The target is the copper chaperone PCu(A)C from Streptomyces goshikiensis.

Target sequence: MTQRPQSPAPAAGDVARWAPPPALAGWTVSGAAGSPPRIAAGNGRVFLPYGNSRDTAAFFEVTNIGGGEDRLTKVTSPSDSVGRTMLSRHESSGRGADTMRMTESVRVPAGATLAMSPFDVSVMTRMNSRWRAGEVVPFVLHFRHSAPVEVLAVVVRPGS

Starting binder sequence: MSEKEMDKLVKLVLKLINSPDVSPEEIFEKLKKFGIDDEFINFLVMFIIQAWSDPKMKDKYKNNLESLRKKIESMREFVEAMNQ

The two are predicted to dock like this:
């Protein structure tokens, strides 16, 4: 499925390769803002915590196959079983010590995969009602420059 | 938690990092004996399990009690902040 053909008559300004602004005068303005990000996400897991804890963590793989950087800014869920969420990540201090911190957003550079794990990036999550191992819980990952992405997370015990 | 209790906790966590045959359930039960909140215990369980599968993480802490102590204290502070 081609865009408009690059014929000499109707779009001499090379419109087919460059989706330009409306005012073309024989040249194309494209790529000026760089390529957009393109987000794919999957492989979701959320831990079923031991004991009486209702705070837990969810993890997803997020790949940016586009040419522009994006940022994961928020995680929500359409399920009432999911309470508040927040993003956390490790930060190395200038002295080599790692600390966990809440963060407002996490970078997803062009061509990169963010593979969340407990001591890298996590989606801290409150469990409003008790889950069961093997249950599937929907989450929605929100991005600064891309549409939100719904990802299913499987409830698992840590170490399973 | 007293400084002596924290020292014992740190030493137990180090032992568990080097004991991948221990089940997560047993890790939880051993840590429960320190009288700490379940939320903090679950972070410690996750930390120990991650160290079993991440050689860089294991190498960072396996022989460095001071670094491990700072990490555990950071986790406790994070959990406390999360509960505000």
């Amino acid at each position: 499925m081609t865009q408009r053909p690059q014929s000499p008559a109707p779009a001499a300004g090379d419109v087919a390769r460059w989706a330009p602004p409306p005012a073309l005068a024989g040249w194309t303005v494209s790529g000026a803002a760089g390529s957009p990000p393109r987000i794919a996400a999957g492989n979701g897991r959320v831990f079923l915590p031991y004991g009486n804890s209702r705070d837990t963590a969810a993890f997803f793989e997020v790949t940016n196959i586009g040419g522009g950087e994006d940022r994961l800014t928020k995680v929500t869920s359409p399920s009432d079983s999911v309470g508040r969420t927040m993003l956390s990540r490790h930060e190395s201090s200038g002295r080599g010590a790692d600390t966990m911190r809440m963060t407002e957003s996490v970078r997803v550079p062009a061509g990169a995969t963010l593979a969340m794990s407990p001591f890298d990036v996590s989606v801290m999550t409150r469990m409003n009602s008790r889950w069961r191992a093997g249950e599937v819980v929907p989450f929605v990952l929100h991005f600064r420059h891309s549409a939100p992405v719904e990802v299913l997370a499987v409830v698992v015990r840590p170490g399973s | 938690m007293s400084e002596k209790e924290m020292d014992k906790l740190v030493k137990l966590v180090l032992k568990l990092i080097n004991s991948p045959d221990v089940s997560p359930e047993e890790i939880f039960e051993k840590l429960k004996k320190f009288g700490i909140d379940d939320e903090f215990i679950n972070f410690l369980v996750m930390f120990i399990i991650q160290a079993w599968s991440d050689p860089k993480m294991k190498d960072k802490y396996k022989n460095n009690l001071e670094s491990l102590r700072k990490k555990i204290e950071s986790m406790r502070e994070f959990v406390e902040a999360m509960n505000q």

Every structure and binding outcome below is a computed prediction, and none has been measured.

## Variant 1: F28L

F28L seems, in the prediction, to diminish affinity sharply. In the starting design, F28 on binder helix 2 lies against Y50 and G51 in a target loop. With leucine there, the complex can no longer be modelled reliably. Leucine is still hydrophobic but is smaller and lacks a flat face, so the likely inference is that this loop needs an aromatic ring against it. The starting design remains the current lead.

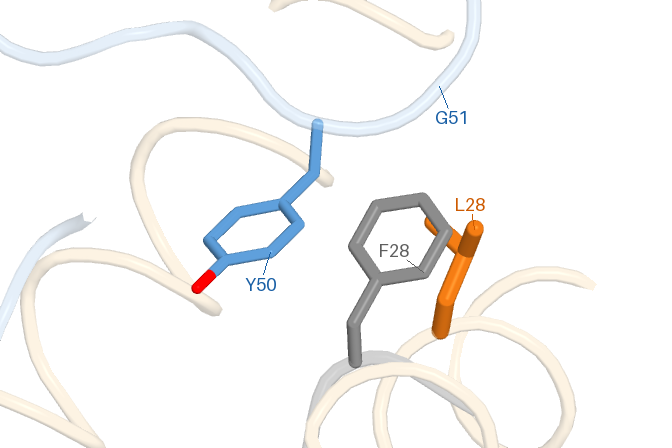
F28L beside target Y50 and G51, with the old side chain in gray, the new one in orange and target residues in blue. These views use one predicted model apiece and draw its polar contacts as dashes; the text counts only contacts that most of the models share.

## Variant 2: K60Y/K71R/N83G

My read on K60Y/K71R/N83G is that there is probably no real difference in predicted affinity. On binder helix 4, K60 forms a salt bridge with target D98, whereas the uncharged tyrosine finds no consistent partner. On helix 5, R71 keeps the lysine's hydrogen bond to target H90, rests against that residue and adds a hydrogen bond to the backbone of target F119. N83 only grazes target D55, so glycine gives up little. The arginine's gains may offset the lost salt bridge, though the effects cannot be separated. None of these mutations is kept.

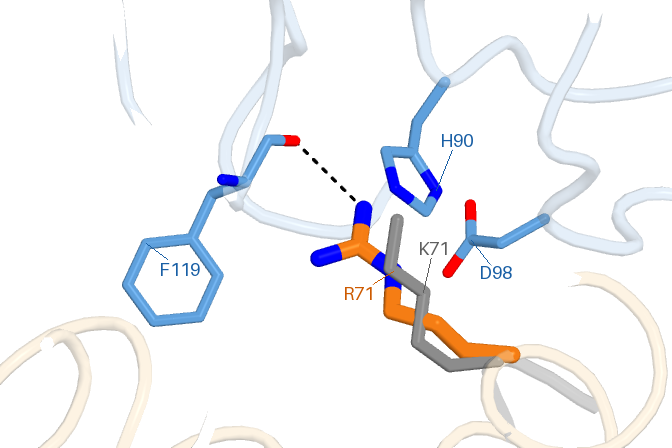
K71R with target H90, D98 and F119, the old binder laid onto the new pose.

## Variant 3: F28W/A81I

Under F28W/A81I, predicted binding to the target is preserved. W28 still lies against target Y50, although the G51 contact goes. On helix 5, A81 just brushes target M102, while the larger I81 reaches target M86 and makes a backbone hydrogen bond to R84. Set beside F28L, this suggests that position 28 can accept another aromatic ring, with the caveat that I81 could be masking a cost. The current lead is unchanged.

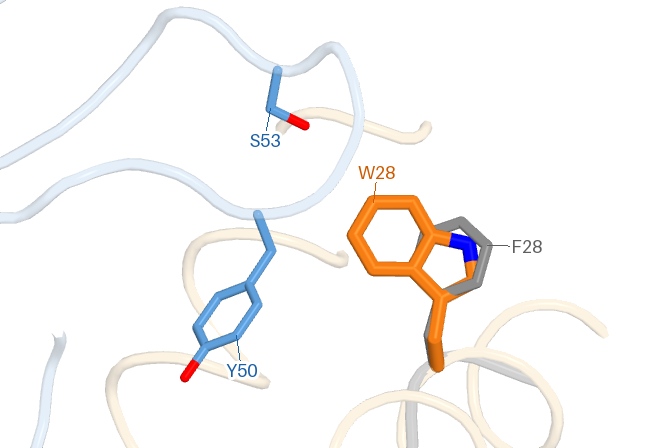
F28W with target Y50 and S53, the old binder laid onto the new pose.

## Variant 4: D38T/Q50K/F78D

Of the current lead and the D38T/Q50K/F78D variant, the better predicted binder is the current lead, by a wide margin. The variant has no dependable bound structure, so only the old contacts offer clues. On binder helix 3, D38 hydrogen-bonds to the backbone of target N52 and touches S53, and Q50 leans on target F119. F78, on helix 5, covers target S88, M100, R101, M102 and M124.

Aspartate among those methionines would be costly to strip of water, which makes it a plausible culprit. Losing the D38 hydrogen bond or placing a charge beside F119 could also contribute. All three mutations are dropped.

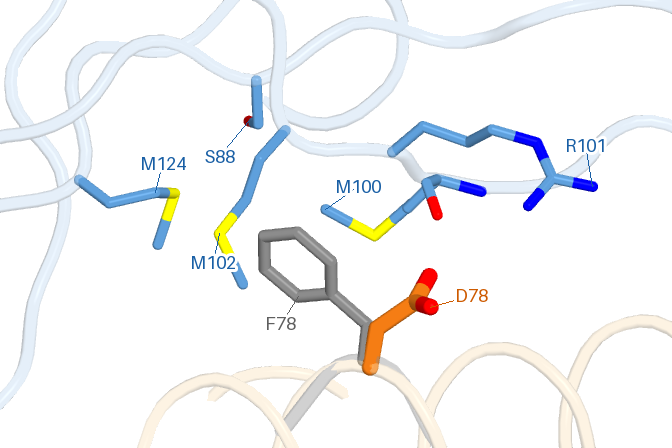
F78D with target S88, M100, R101, M102 and M124, the variant laid onto the earlier design's pose.

## Variant 5: F78Y

As far as predicted binding goes, F78Y is detrimental. Tyrosine touches the same target residues as phenylalanine, and binder M46 even gains a contact with target P118, so the contacts do not explain the loss. One possibility is that the added hydroxyl crowds this methionine-rich patch or sits there without a hydrogen-bond partner. The current lead keeps F78.

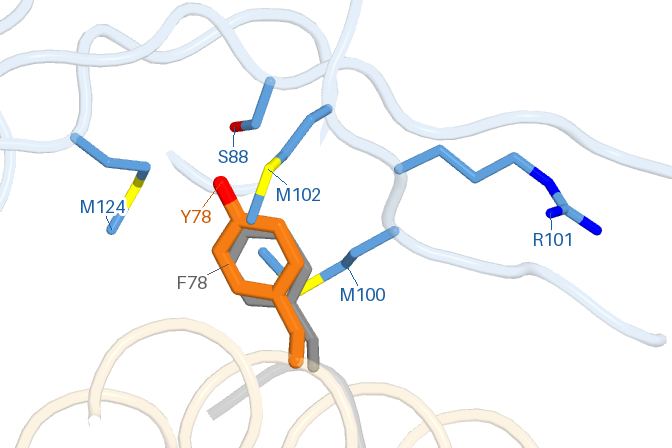
F78Y with target S88, M100, R101, M102 and M124.

## Variant 6: E25D/N42Y/F43M

For E25D/N42Y/F43M, the predicted direction of binding is steeply downward, and no trustworthy complex emerges. In the current lead, E25 on helix 2 rests against target Y50. N42 on helix 3 fits against target P49 and Y50 and hydrogen-bonds to the Y50 backbone, while its neighbor F43 contacts target M100 and M124.

The mutations shorten the first side chain, swap a compact amide for a bulky ring at the second and remove a ring from the third. Any of these could loosen the fit, and none is carried forward.

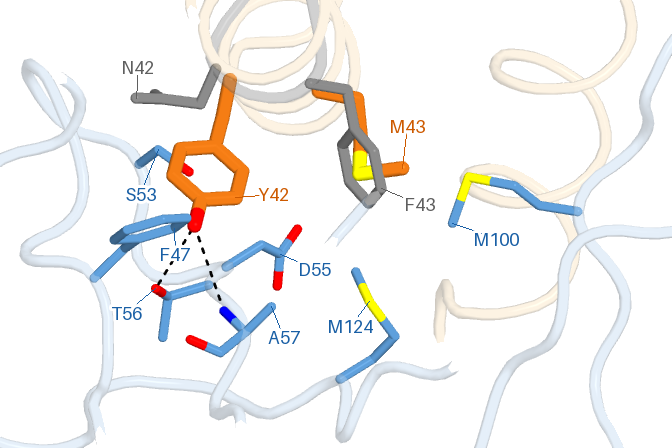
N42Y and F43M with target F47, S53, D55, T56, A57, M100 and M124.

## Variant 7: M82I

M82I seems to leave predicted affinity intact. Near the end of helix 5, M82 touches target D55, M86 and M124 and makes a backbone hydrogen bond to R84. The shorter, branched isoleucine keeps M86 and picks up M102 but loses the others. Exchanging one hydrophobic contact for another is apparently enough to break even here. The starting design is still the current lead.

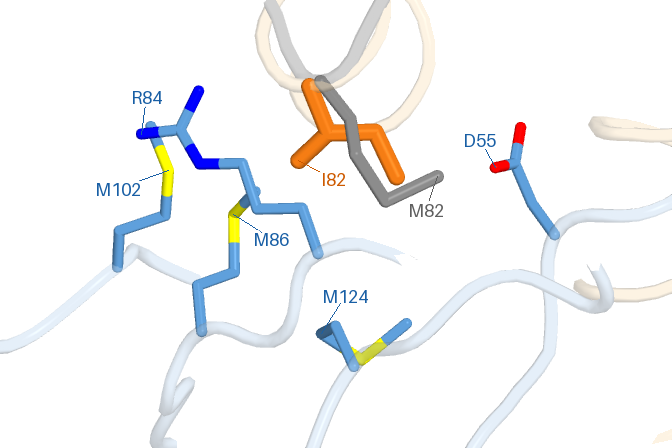
M82I with target D55, R84, M86, M102 and M124.

## Variant 8: N42P

My read on N42P is a probable large loss in predicted affinity. The model cannot settle on a bound arrangement. Proline has no side-chain amide to hydrogen-bond with the backbone of target Y50, and it also lacks the backbone NH that a helix relies on. It may therefore both remove an anchor and distort helix 3. N42 stays.

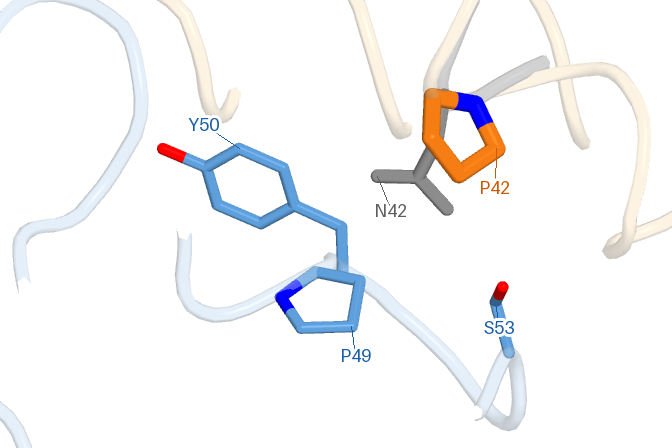
N42P with target P49, Y50 and S53, the variant laid onto the earlier design's pose.

## Variant 9: Q50A/M82F

Under Q50A/M82F, predicted binding to the target is improved. Binder Q50 touches target F119, whereas the small, nonpolar A50 meets both P118 and F119, perhaps letting helix 3 settle closer to that loop. F82 retains the methionine's contacts with target D55, M86 and M124, spreads onto R84 and T125, and adds a backbone hydrogen bond to R126. A broad ring plausibly suits this surface formed by neighboring strands.

Elsewhere, binder P24 reaches target P158, and binder F43 trades target M100 for D55 and T56. Neither mutation is tested alone, so the credit belongs to the pair. This variant becomes the current lead.

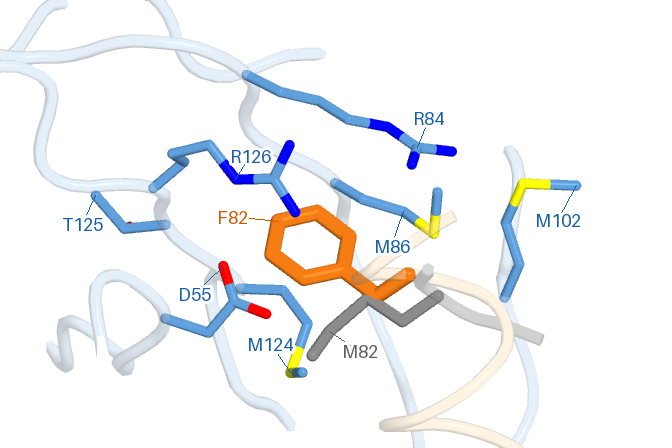
M82F with target D55, R84, M86, M102, M124, T125 and R126.

## Variant 10: N42H

Between the current lead and the N42H variant, the better predicted binder is the current lead. Histidine keeps the hydrogen bond to the target Y50 backbone and the contact with P49, and it adds a hydrogen bond to T56. However, it no longer nestles against Y50, and binder P24 and V45 both lose target P158.

The ring may be large enough to nudge the binder out of its best seating. Together with the proline and tyrosine variants, this suggests that asparagine's compact shape matters as well as its hydrogen bond. N42H is not kept.

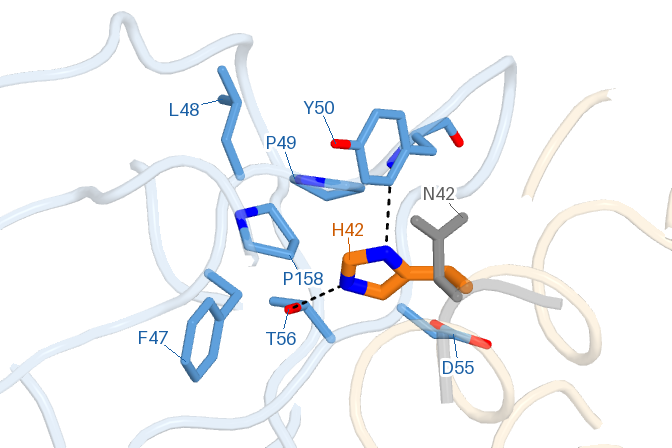
N42H with target F47, L48, P49, Y50, D55, T56 and P158.

## Variant 11: K70S

In terms of predicted binding, K70S is beneficial. On helix 5, K70 only rests against target A97. Serine keeps that contact and adds a hydrogen bond to the backbone of target D98. Binder K60 also gains a hydrogen bond to target S92, and binder D54 and Y61 come into contact with target F119.

A short hydroxyl side chain seems better placed than a long, flexible lysine to engage the nearby target backbone. This gain comes from a single mutation, and K70S joins Q50A/M82F in the current lead.

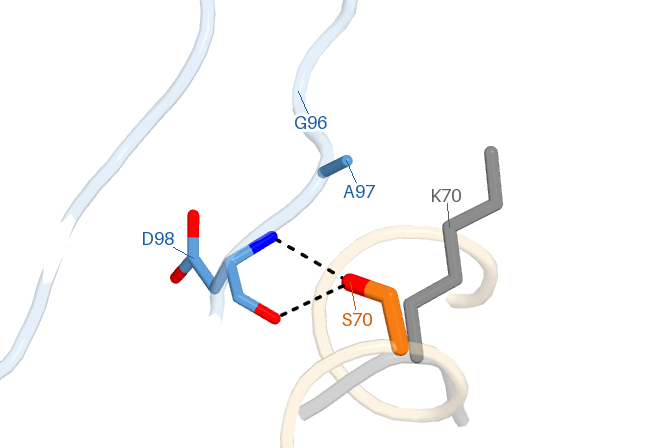
K70S with target G96, A97 and D98.

## Variant 12: M57H/Y61F/K71E

For M57H/Y61F/K71E, predicted binding moves in no clear direction. On helix 4, H57 touches target F119 as the methionine does. F61 also stays against F119 but lacks the hydroxyl that bonds Y61 to target D98. E71 keeps a hydrogen bond to target H90, yet loses the lysine's backbone bonds with D98 and P118 and brings a negative charge close to D98.

The contacts do not readily explain why this costs so little, though binder K60 and S74 make new contacts with target G96 and M100, respectively. The current lead is retained.

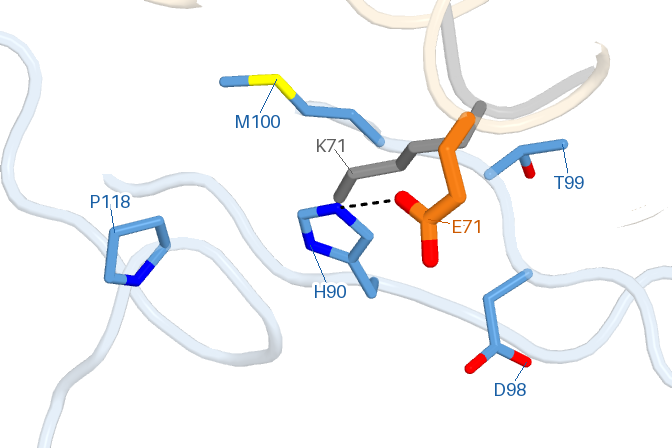
K71E with target H90, D98, T99, M100 and P118.

## Variant 13: N83Y

N83Y seems to diminish predicted affinity. Near the binder's C-terminus, N83 makes only glancing contact with target D55 and R126. Tyrosine presses against target D55 and M124, but binder F43 loses target D55 and T56, and binder D38 loses target S53.

Since the earlier variant containing glycine here breaks even, the likely problem is added bulk displacing helix 3, more than the absence of asparagine. New contacts elsewhere do not make up for it, and the mutation is dropped.

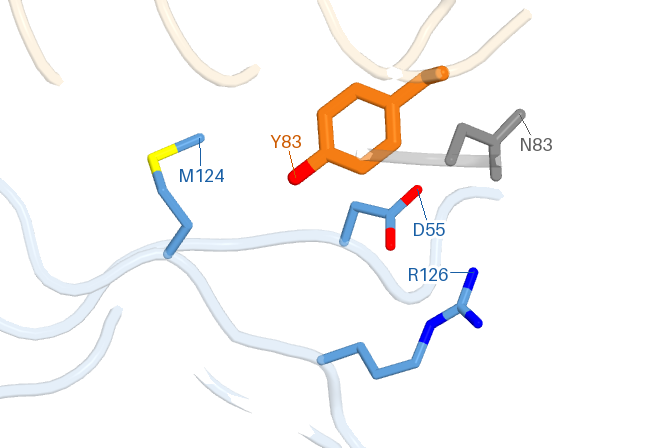
N83Y with target D55, M124 and R126.

## Variant 14: V45I/S67A/F78A

My read on V45I/S67A/F78A is a probable gain in predicted affinity. On helix 3, V45 touches target P158, and the slightly longer isoleucine spans both P158 and Y50. On helix 5, A67 gives up the serine's hydrogen bond to the target G96 backbone and lies against D98. A78 keeps only target M100 from the phenylalanine's broad footprint. Meanwhile, binder K71 gains target T99 and M100, and binder A81 forms a backbone hydrogen bond to target R84.

Removing the ring may let helix 5 lie closer to the target, or the other mutations may outweigh its loss. Either way, F78 is dispensable in this setting, which suggests that the earlier tyrosine and aspartate variants suffer from what they introduce. All three mutations enter the current lead.

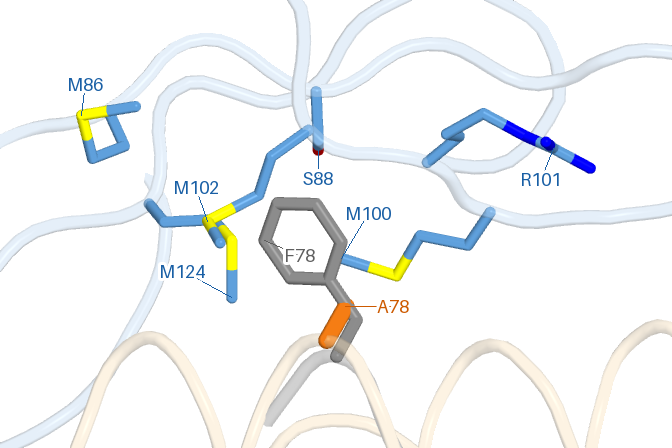
F78A with target M86, S88, M100, R101, M102 and M124.

## Variant 15: M75S/F82D

Under M75S/F82D, predicted binding to the target is impaired. S75 on helix 5 still touches target M100, as the methionine does. D82 forms a salt bridge with target R84 and touches M102, but it abandons the ring's contacts with M86, M124, T125 and R126 and sits near the like-charged target D55. Binder F43 also loses target D55 and T56.

The salt bridge probably cannot replace that hydrophobic coverage, although M75S may share the blame. Neither mutation is kept.

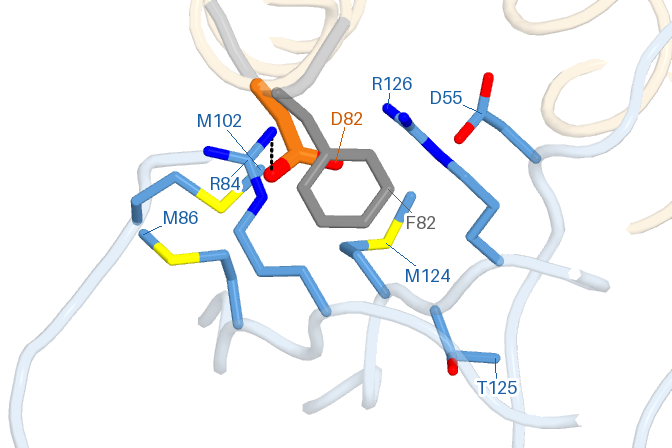
F82D with target D55, R84, M86, M102, M124, T125 and R126.

## The final design

The best design overall is variant 14, which carries V45I/Q50A/S67A/K70S/F78A/M82F. It is predicted to bind far better than the starting design, and its interface is modelled with confidence.

Final binder sequence: MSEKEMDKLVKLVLKLINSPDVSPEEIFEKLKKFGIDDEFINFLIMFIIAAWSDPKMKDKYKNNLEALRSKIESMREAVEAFNQ

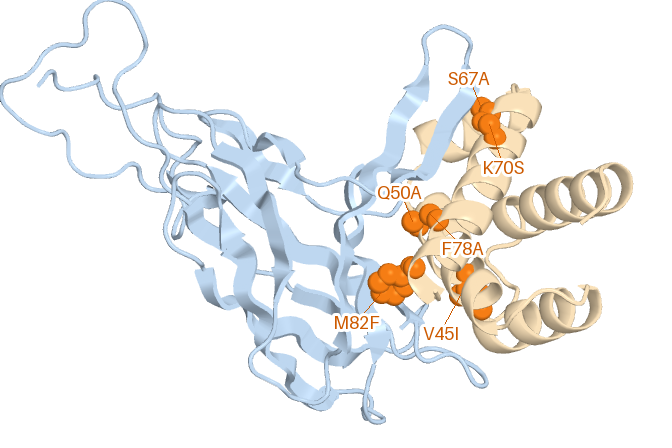
The whole final complex, with the target in pale blue, the binder in pale orange and side chains that differ from the start as orange spheres.

## What the target wants

Around target P49, Y50 and G51, the predictions favor an aromatic ring at binder position 28 and asparagine at 42. Leucine at 28 and proline or histidine at 42 each lower predicted affinity on their own. Isoleucine at binder 45, bridging target Y50 and P158, and alanine at binder 50, against target P118 and F119, also feature in the best design, though each is tested only alongside other mutations.

Along target A97 and D98, the predictions favor a small hydrogen-bonding serine at binder 70, with alanine accepted at 67. Binder positions 60, 61 and 71 supply polar contacts nearby but appear more forgiving.

On the target's methionine-rich strands, the models favor nonpolar side chains. Binder F43 lies against target M100 and M124, position 78 can be phenylalanine or alanine, and position 82 is hydrophobic, with phenylalanine giving the widest coverage. The predictions argue against tyrosine at 78, added bulk at 83 and, less certainly, aspartate at 78 or 82.